# Side-chain replacements in an antibody Fv against a DUF4258 domain-containing protein

Target, a DUF4258 domain-containing protein: MDIKKIQTKIKSGEYEISYHAEKERYAEDIDIHDLETAILNGEILEEYVHDPRGPSCLILGYSKGRPIHIVCGYTKTGWIRIITVYIPKAPKWIDEKTRAKGEKNGS

Starting Fv (heavy chain H: and light chain L:, each numbered sequentially): VH: QVQLVQSGAEVKKPGASVKVSCKASGYTFTSYDIEWVRQAPRQGLEWMGEINVYRGTARLNQKFKDRVTMTRDTSTSTVYMELSSLRSEDTAVYYCARFAGGPPLAYWGQGTLVTVSS VL: DIVMTQTPLSLSVTPGQPASISCRSSQSVVYKSGFTSLYWYLHKPGQPPQLLIYEASNRASGVPDRFSGSGSGTDFTLKISRVEAEDVGVYYCMQARFDPTTFGGGTKVEIK

Structure prediction before any mutation:
């Protein structure tokens, strides 16, 4: 996954948000501006090449002072699919960049 | 190195408009929002709003919604804040600022004094 | 709008003595995730505001360890363990959970 390519798709509006990610972002008061901003200043923390839904990655970005984790992949038409959106927190994450030892990656 | 350099001081009459510029350097301009904060004499800090630099859309404090326009020019890496229908209580120092990794309002411009007097 | 109430309005402190500043918000500035949208800024004369503390308790880069922040929910405190001459200025708390972003009224710290 290439962060610059993902960011280009976000800028052009070529993305969709899963029902799960919509529920999660509403629960945390993460609006569309927050989500886009976080991706546009974001970095890839992890890549999930063996995901049965296809390759995906975990992005860390920030909006309004909050670290935001975004899991995304590509659709068959080349759009970005936002799979999961959440705020990293204990116990799964030691800090916004560091997964606690033995914790599963995002699902 | 992140820098925000603002336009110079302005003197305006009531009812006029002012447009303050903020030129950004040292980072990818479209990746970060720019926020505007002002401080009137002997007053505290007041958040005016923010502009989404890549989309050019603004989120404004409702107090200013009808009088503030925020724009940007990506070719010059510059954001603008325009305040219309000026009143004497709009006399203030106006700051642009950017967030840093997480914390909001981490990098600040030098400030622009706007004086509104008849 | 979320009201941020700071006390005291001013402090006059002998160099080397501690200072404590309270900030109270009209609603919780802590998100459901536990993330705390509470920040402290120092505004020195002739300079732009400077970030001191983010997320209630984390010192920004370059901020001396004599500054510490604490609190949760609606109640927050900034402490300076030993006030020095360079600490003079107006201290502001700020929340960014709710639009609009709002600041406290400020606390002026002076040296006796």

All structures and effects on binding were computed from a model's assessment of the interface, and none was measured.

## The heavy-chain CDR1 and CDR2 loops

With R to S at position H:59, the interface was rated likely worse than that of the starting design, which remained the baseline. H:R59 had lain near target K64, a seemingly unfavorable pairing of positive charges. Yet the serine variant could not be placed reliably on the target, a result the original contact did not explain.

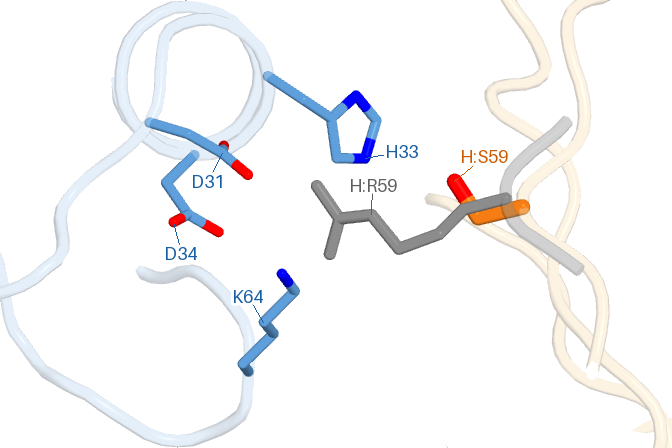
R to S at position H:59, with the old side chain in gray, the new one in orange, and target D31, H33, D34 and K64 in blue. Throughout, dashed lines are the polar contacts of just the one model drawn; the text follows the consensus of the predictions, so the two can differ.

The variant combining S to N at position H:31 with Y to F at position H:54 was predicted to bind far better and became the baseline. H:N31 kept the serine's hydrogen bond to the backbone of target L40, and added packing against that residue and a hydrogen bond to target K11. H:F54 lay against target K11 and L40, as the tyrosine had. The amide's longer reach or the less polar ring could have helped, but their contributions were not separated.

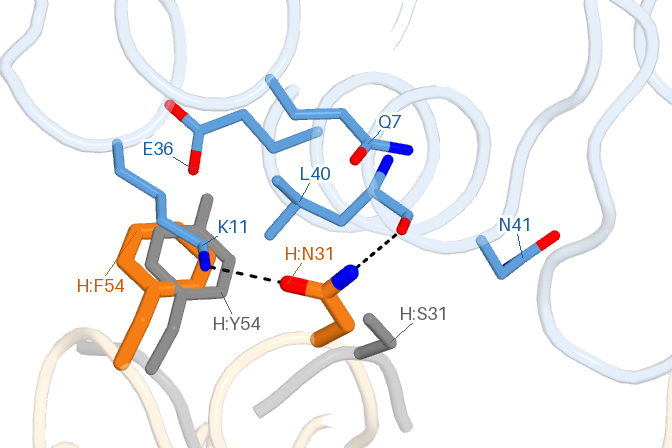
S to N at position H:31 and Y to F at position H:54, with target Q7, K11, E36, L40 and N41.

## CDR1 of both chains and heavy-chain CDR2

Predicted binding after N to G at position H:31 and F to E at position L:35 was far weaker. The replacements removed the amide that engaged target K11 and L40 and the ring that covered target G65, R66 and P67. No dependable model of the complex emerged, possibly because two separate patches lost support at once.

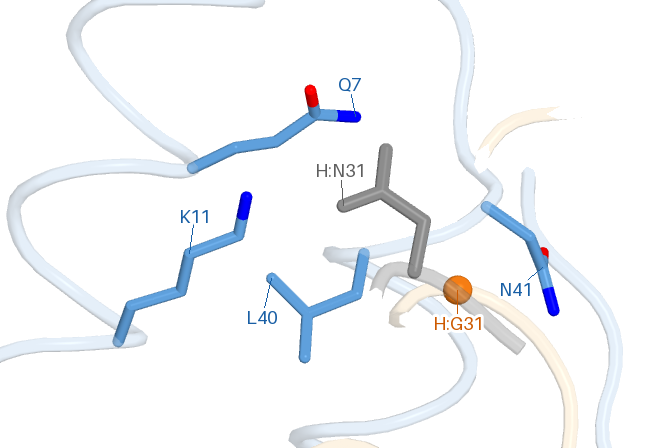
N to G at position H:31, with target Q7, K11, L40 and N41.

With S to D at position L:33 and F to Y at position L:35 in place, binding was expected to be far weaker than for the baseline. H:N31 and H:F54 were carried forward in this variant. L:D33 retained the serine's contact with target I87 and formed a salt bridge with target R66, but also sat near the negatively charged target E28. L:Y35 preserved the ring's packing and added a hydrogen bond to the backbone of target G65. Charge repulsion may have outweighed the new bonds, although neither replacement was tested alone.

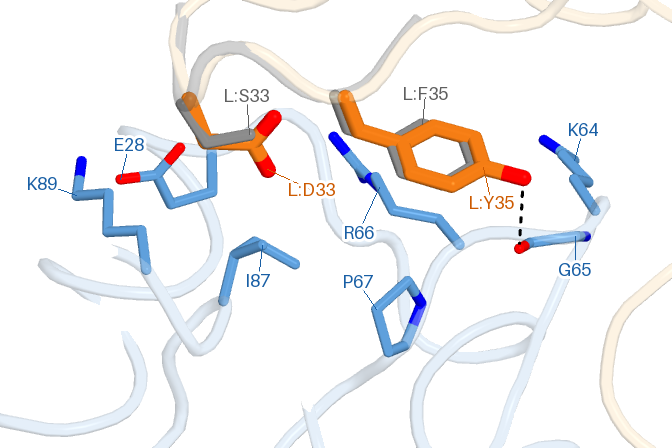
S to D at position L:33 and F to Y at position L:35, with target E28, G65, R66, P67 and I87.

The modelled interface for R to P at position H:55 together with R to S at position H:59 was likely worse than the baseline's. H:R55 had formed a salt bridge with target E36, whereas neither new residue held a consistent contact with the target. Losing that charge pair was a plausible cost, but the serine had already been unfavorable by itself.

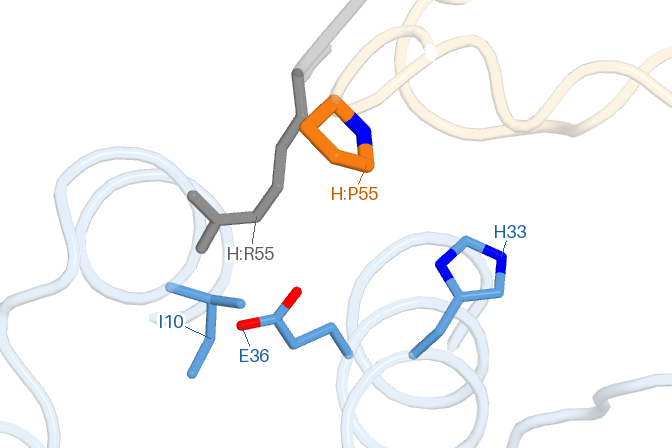
R to P at position H:55, with target I10, H33 and E36.

## Heavy-chain CDR3 and light-chain CDR1

The variant with G to T at position H:102 was predicted to bind worse and was dropped. The glycine's backbone had hydrogen-bonded to the backbone of target G65. Threonine packed against target Y62 instead, while H:F99 left target T37 and N41 for K64. This suggested that adding a side chain had shifted how the loop sat.

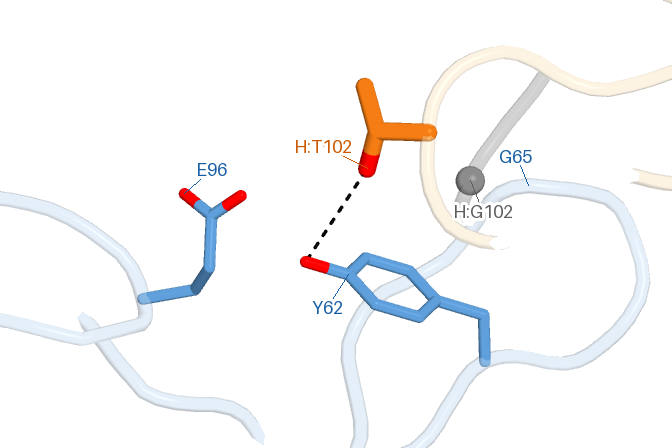
G to T at position H:102, with target Y62, G65 and E96.

Computed binding after S to M at position L:33 was far weaker. Methionine still touched target I87 and also reached R66, while H:R59 was no longer close to target K64. These contacts did not account for so large a loss. Together with the aspartate variant, the result suggested that this site suited a small, neutral side chain.

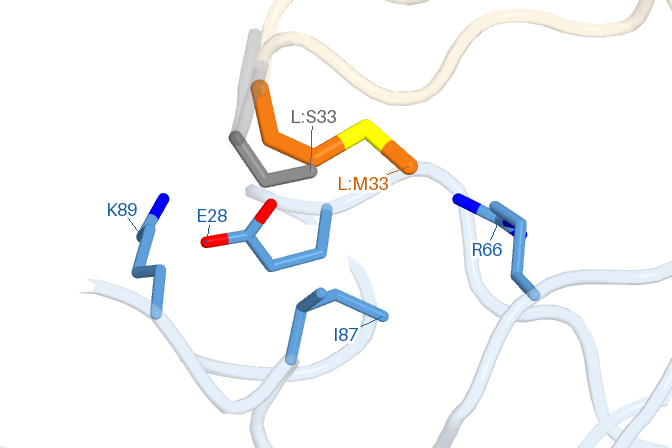
S to M at position L:33, with target E28, R66, I87 and K89.

With G to Y at position H:102, predicted binding was far weaker than for the baseline. The ring rested against target Y62 and E96, but the backbone bond to target G65 disappeared, as did the packing of H:F99 against target T37 and N41. As with threonine, new side-chain contacts apparently could not make up for disturbing the loop.

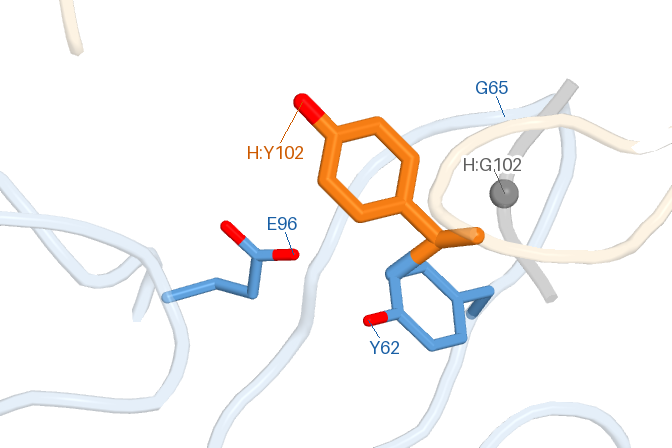
G to Y at position H:102, with target Y62, G65 and E96.

## Loops facing the target's helices and strands

For N to R at position H:31 with N to L at position H:52, the interface was rated likely worse than that of the baseline. H:R31 hydrogen-bonded to the backbone of target L40, N41 and G42 and packed against the first two, but lacked the asparagine's bond to target K11. H:L52 contacted target H33, as its predecessor had. Arginine is a poor partner for a lysine, which may have mattered, though the leucine could also have contributed.

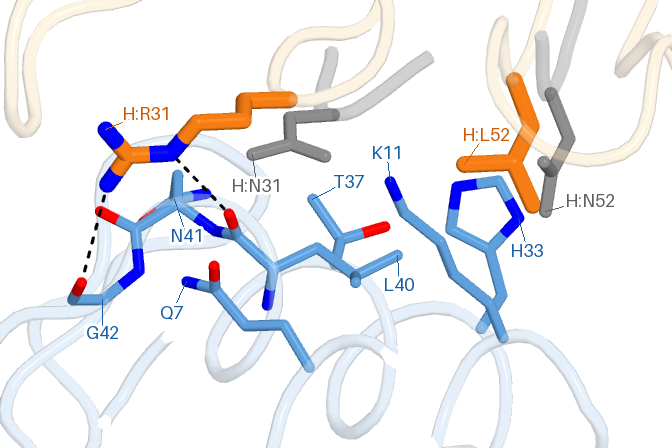
N to R at position H:31 and N to L at position H:52, with target K11, H33, L40, N41 and G42.

The variant pairing G to K at position H:102 with F to Y at position L:35 was set aside, with weaker predicted binding. H:K102 met target Y62 and formed a salt bridge with E96. L:Y35 stayed against target R66 and P67 but exchanged packing at G65 for a hydrogen bond to its backbone. Elsewhere, H:L105 reached target G65 and L:S33 hydrogen-bonded to target E28. Despite these additions, the glycine's backbone bond and the H:F99 contacts with target T37 and N41 were again lost, pointing to a cost shared by all three replacements at H:102.

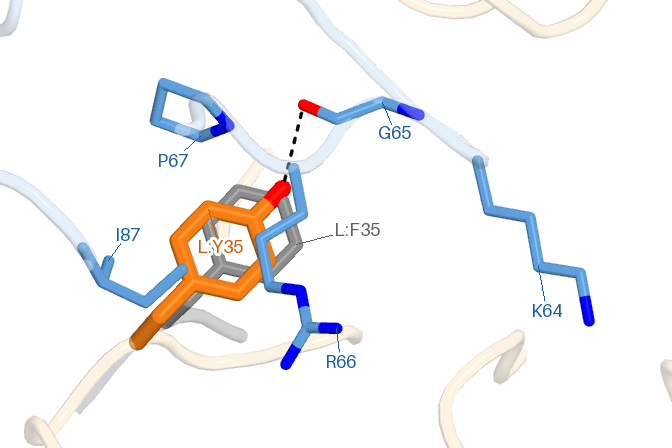
F to Y at position L:35, with target K64, G65, R66, P67 and I87.

Binding after N to I at position H:52 was predicted to be stronger, and this variant became the baseline. Both residues packed against target H33, but the branched, nonpolar isoleucine may have fitted the histidine ring more closely. H:R59 now also packed against that histidine, and L:K32 gained a hydrogen bond to the backbone of target A27, so part of the benefit may have been indirect.

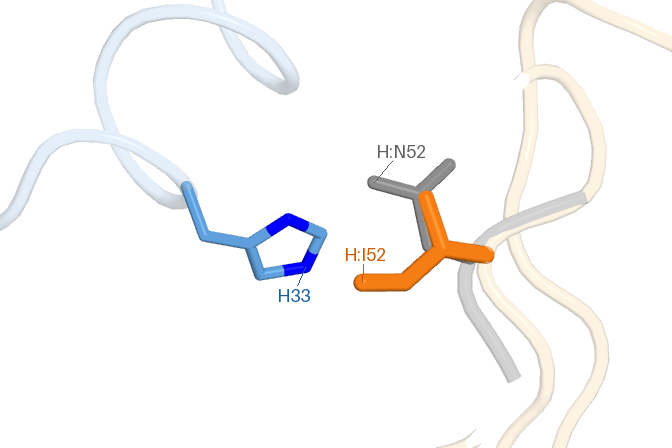
N to I at position H:52, with target H33.

With R to K at position H:55 and F to Q at position H:99 in place, modelled binding was stronger than for the baseline, and both were carried forward. Lysine preserved the salt bridge with target E36. H:Q99 only grazed target T37, N41 and Y62, whereas phenylalanine had packed against the first two, and H:T30 gained contact with target K11. A smaller, polar residue may have suited the polar surroundings of H:99, but the gain could not be assigned to either replacement.

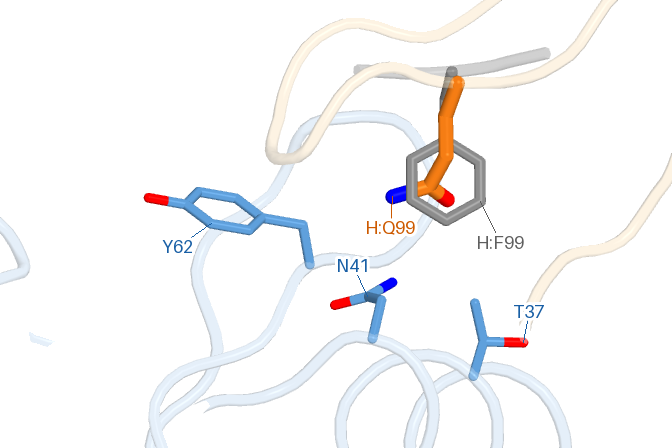
F to Q at position H:99, with target T37, N41 and Y62.

## CDR1 and CDR2 around target K11, H33 and R66

The computed interface for N to I at position H:31 with Y to T at position L:31 was likely far worse than the baseline's. H:N31 had hydrogen-bonded to target Q7, K11 and the L40 backbone, and L:Y31 had leaned against target R66. The variant's placement on the target was uncertain. Isoleucine's side chain cannot form hydrogen bonds and threonine offers much less surface than an aromatic ring, so either could have been responsible.

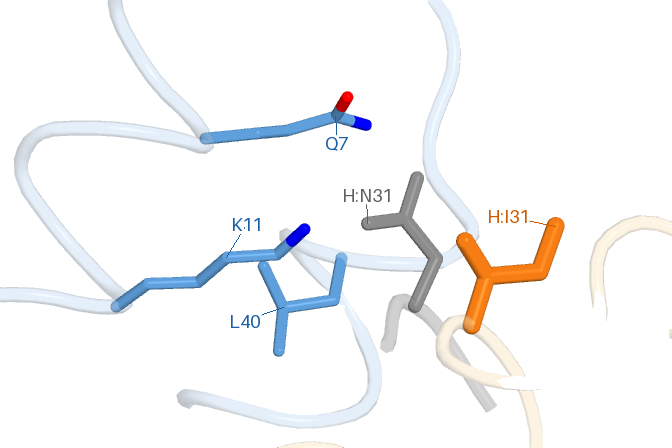
N to I at position H:31, with target Q7, K11 and L40.

The variant carrying F to L at position H:54 and R to Y at position H:59 was expected to bind far worse and was discarded. Leucine kept contact with target K11 but no longer reached L40. H:Y59 found no stable partner, whereas arginine had both packed against and hydrogen-bonded to target H33. The packing of H:T30 against target K11 and the bond from H:N31 to target Q7 also disappeared, suggesting a loosening across both loops.

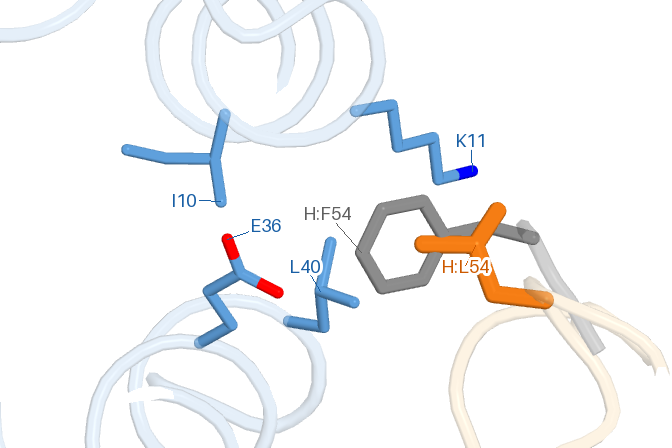
F to L at position H:54, with target I10, K11, E36 and L40.

Predicted binding after D to L at position H:33 was about the same, and the baseline was retained. The aspartate's hydrogen bond to target H33 gave way to marginal contact with target H33 and T37. H:E50 formed a hydrogen bond to the histidine instead, which may have compensated.

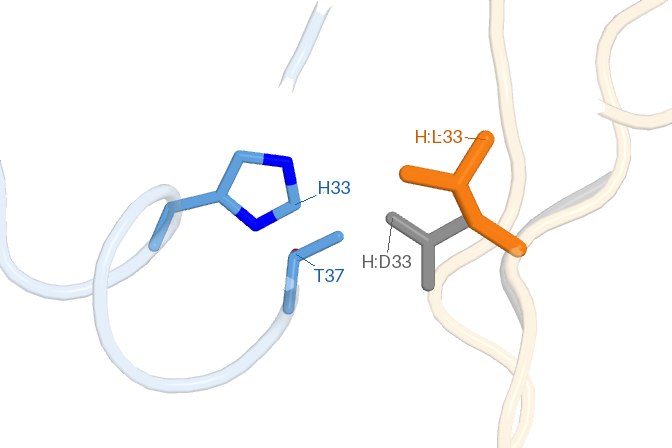
D to L at position H:33, with target H33 and T37.

With I to N at position H:52 and K to Y at position H:55, binding was computed to be far weaker than for the baseline. No trustworthy bound arrangement was obtained. The first replacement reversed a favorable change beside target H33, and the second removed the positive charge paired with target E36, so both plausibly contributed.

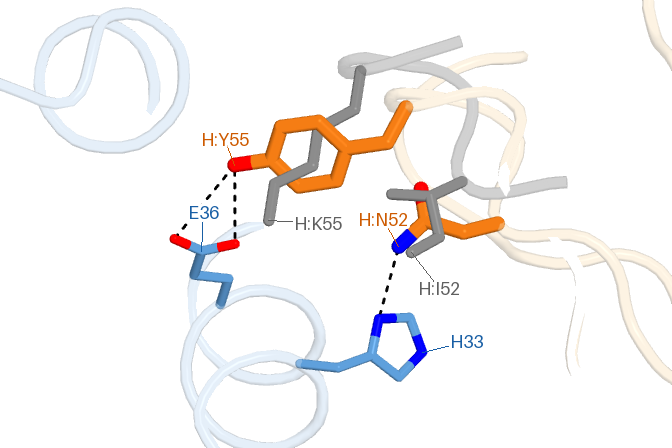
I to N at position H:52 and K to Y at position H:55, with target H33 and E36.

For T to Y at position H:30 with I to L at position H:52, the interface was rated likely far worse than that of the baseline. Tyrosine still packed against target K11 but lost the threonine's hydrogen bond to it. Leucine remained against target H33, while H:R59 traded its hydrogen bond to that histidine for a salt bridge with target D31. The lost hydrogen bonds may have mattered more than the new charge pair. Both variants with H:L52 fared poorly, but each carried a second replacement.

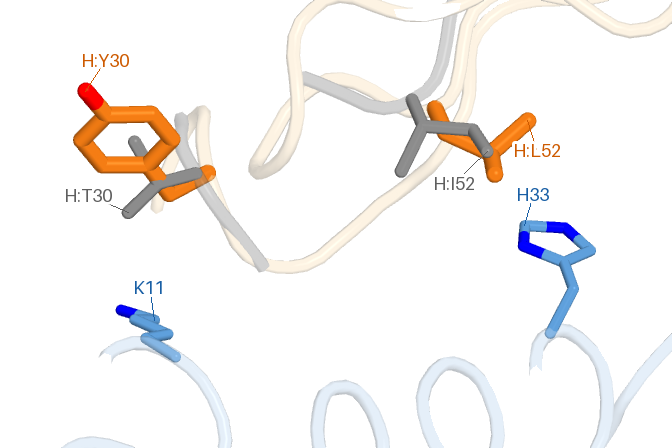
T to Y at position H:30 and I to L at position H:52, with target K11 and H33.

## The whole interface

The best design combined S to N at position H:31, N to I at position H:52, Y to F at position H:54, R to K at position H:55 and F to Q at position H:99, with the light chain unchanged. Its interface was modelled with confidence, and its predicted binding was far better than that of the starting Fv.

Best design: VH: QVQLVQSGAEVKKPGASVKVSCKASGYTFTNYDIEWVRQAPRQGLEWMGEIIVFKGTARLNQKFKDRVTMTRDTSTSTVYMELSSLRSEDTAVYYCARQAGGPPLAYWGQGTLVTVSS VL: DIVMTQTPLSLSVTPGQPASISCRSSQSVVYKSGFTSLYWYLHKPGQPPQLLIYEASNRASGVPDRFSGSGSGTDFTLKISRVEAEDVGVYYCMQARFDPTTFGGGTKVEIK

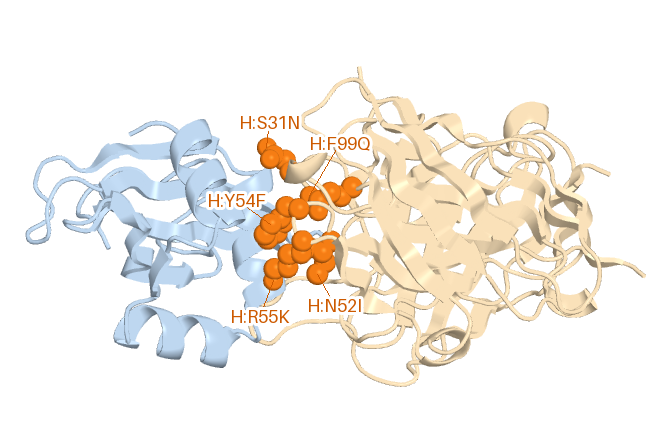
The whole final complex, with the target in pale blue, the binder in pale orange, and side chains that differ from the start as orange spheres.

Along the target's helices, the predictions favored compact hydrogen-bonding residues: H:T30 at target K11, and H:N31 at target Q7, K11 and the L40 backbone. They also favored an aromatic ring at H:54 spanning target K11 and L40, and a positive charge at H:55 opposite target E36. Glutamine was accommodated at H:99. All of these preferences rested on paired replacements. Single replacements supported isoleucine at H:52 and arginine at H:59, which both ended up against target H33, and showed that H:D33 could give way to leucine.

Around target G65, R66, P67 and I87, the predictions favored glycine at H:102 for its backbone hydrogen bond and a small serine at L:33. With less direct support, they favored keeping the rings of L:Y31 and L:F35. They argued against adding a side chain at H:102, enlarging L:S33, or removing H:R59 merely because it lay near a like charge. Variants that gained a salt bridge while giving up an existing hydrogen bond or introducing a repulsion were consistently predicted to bind less well.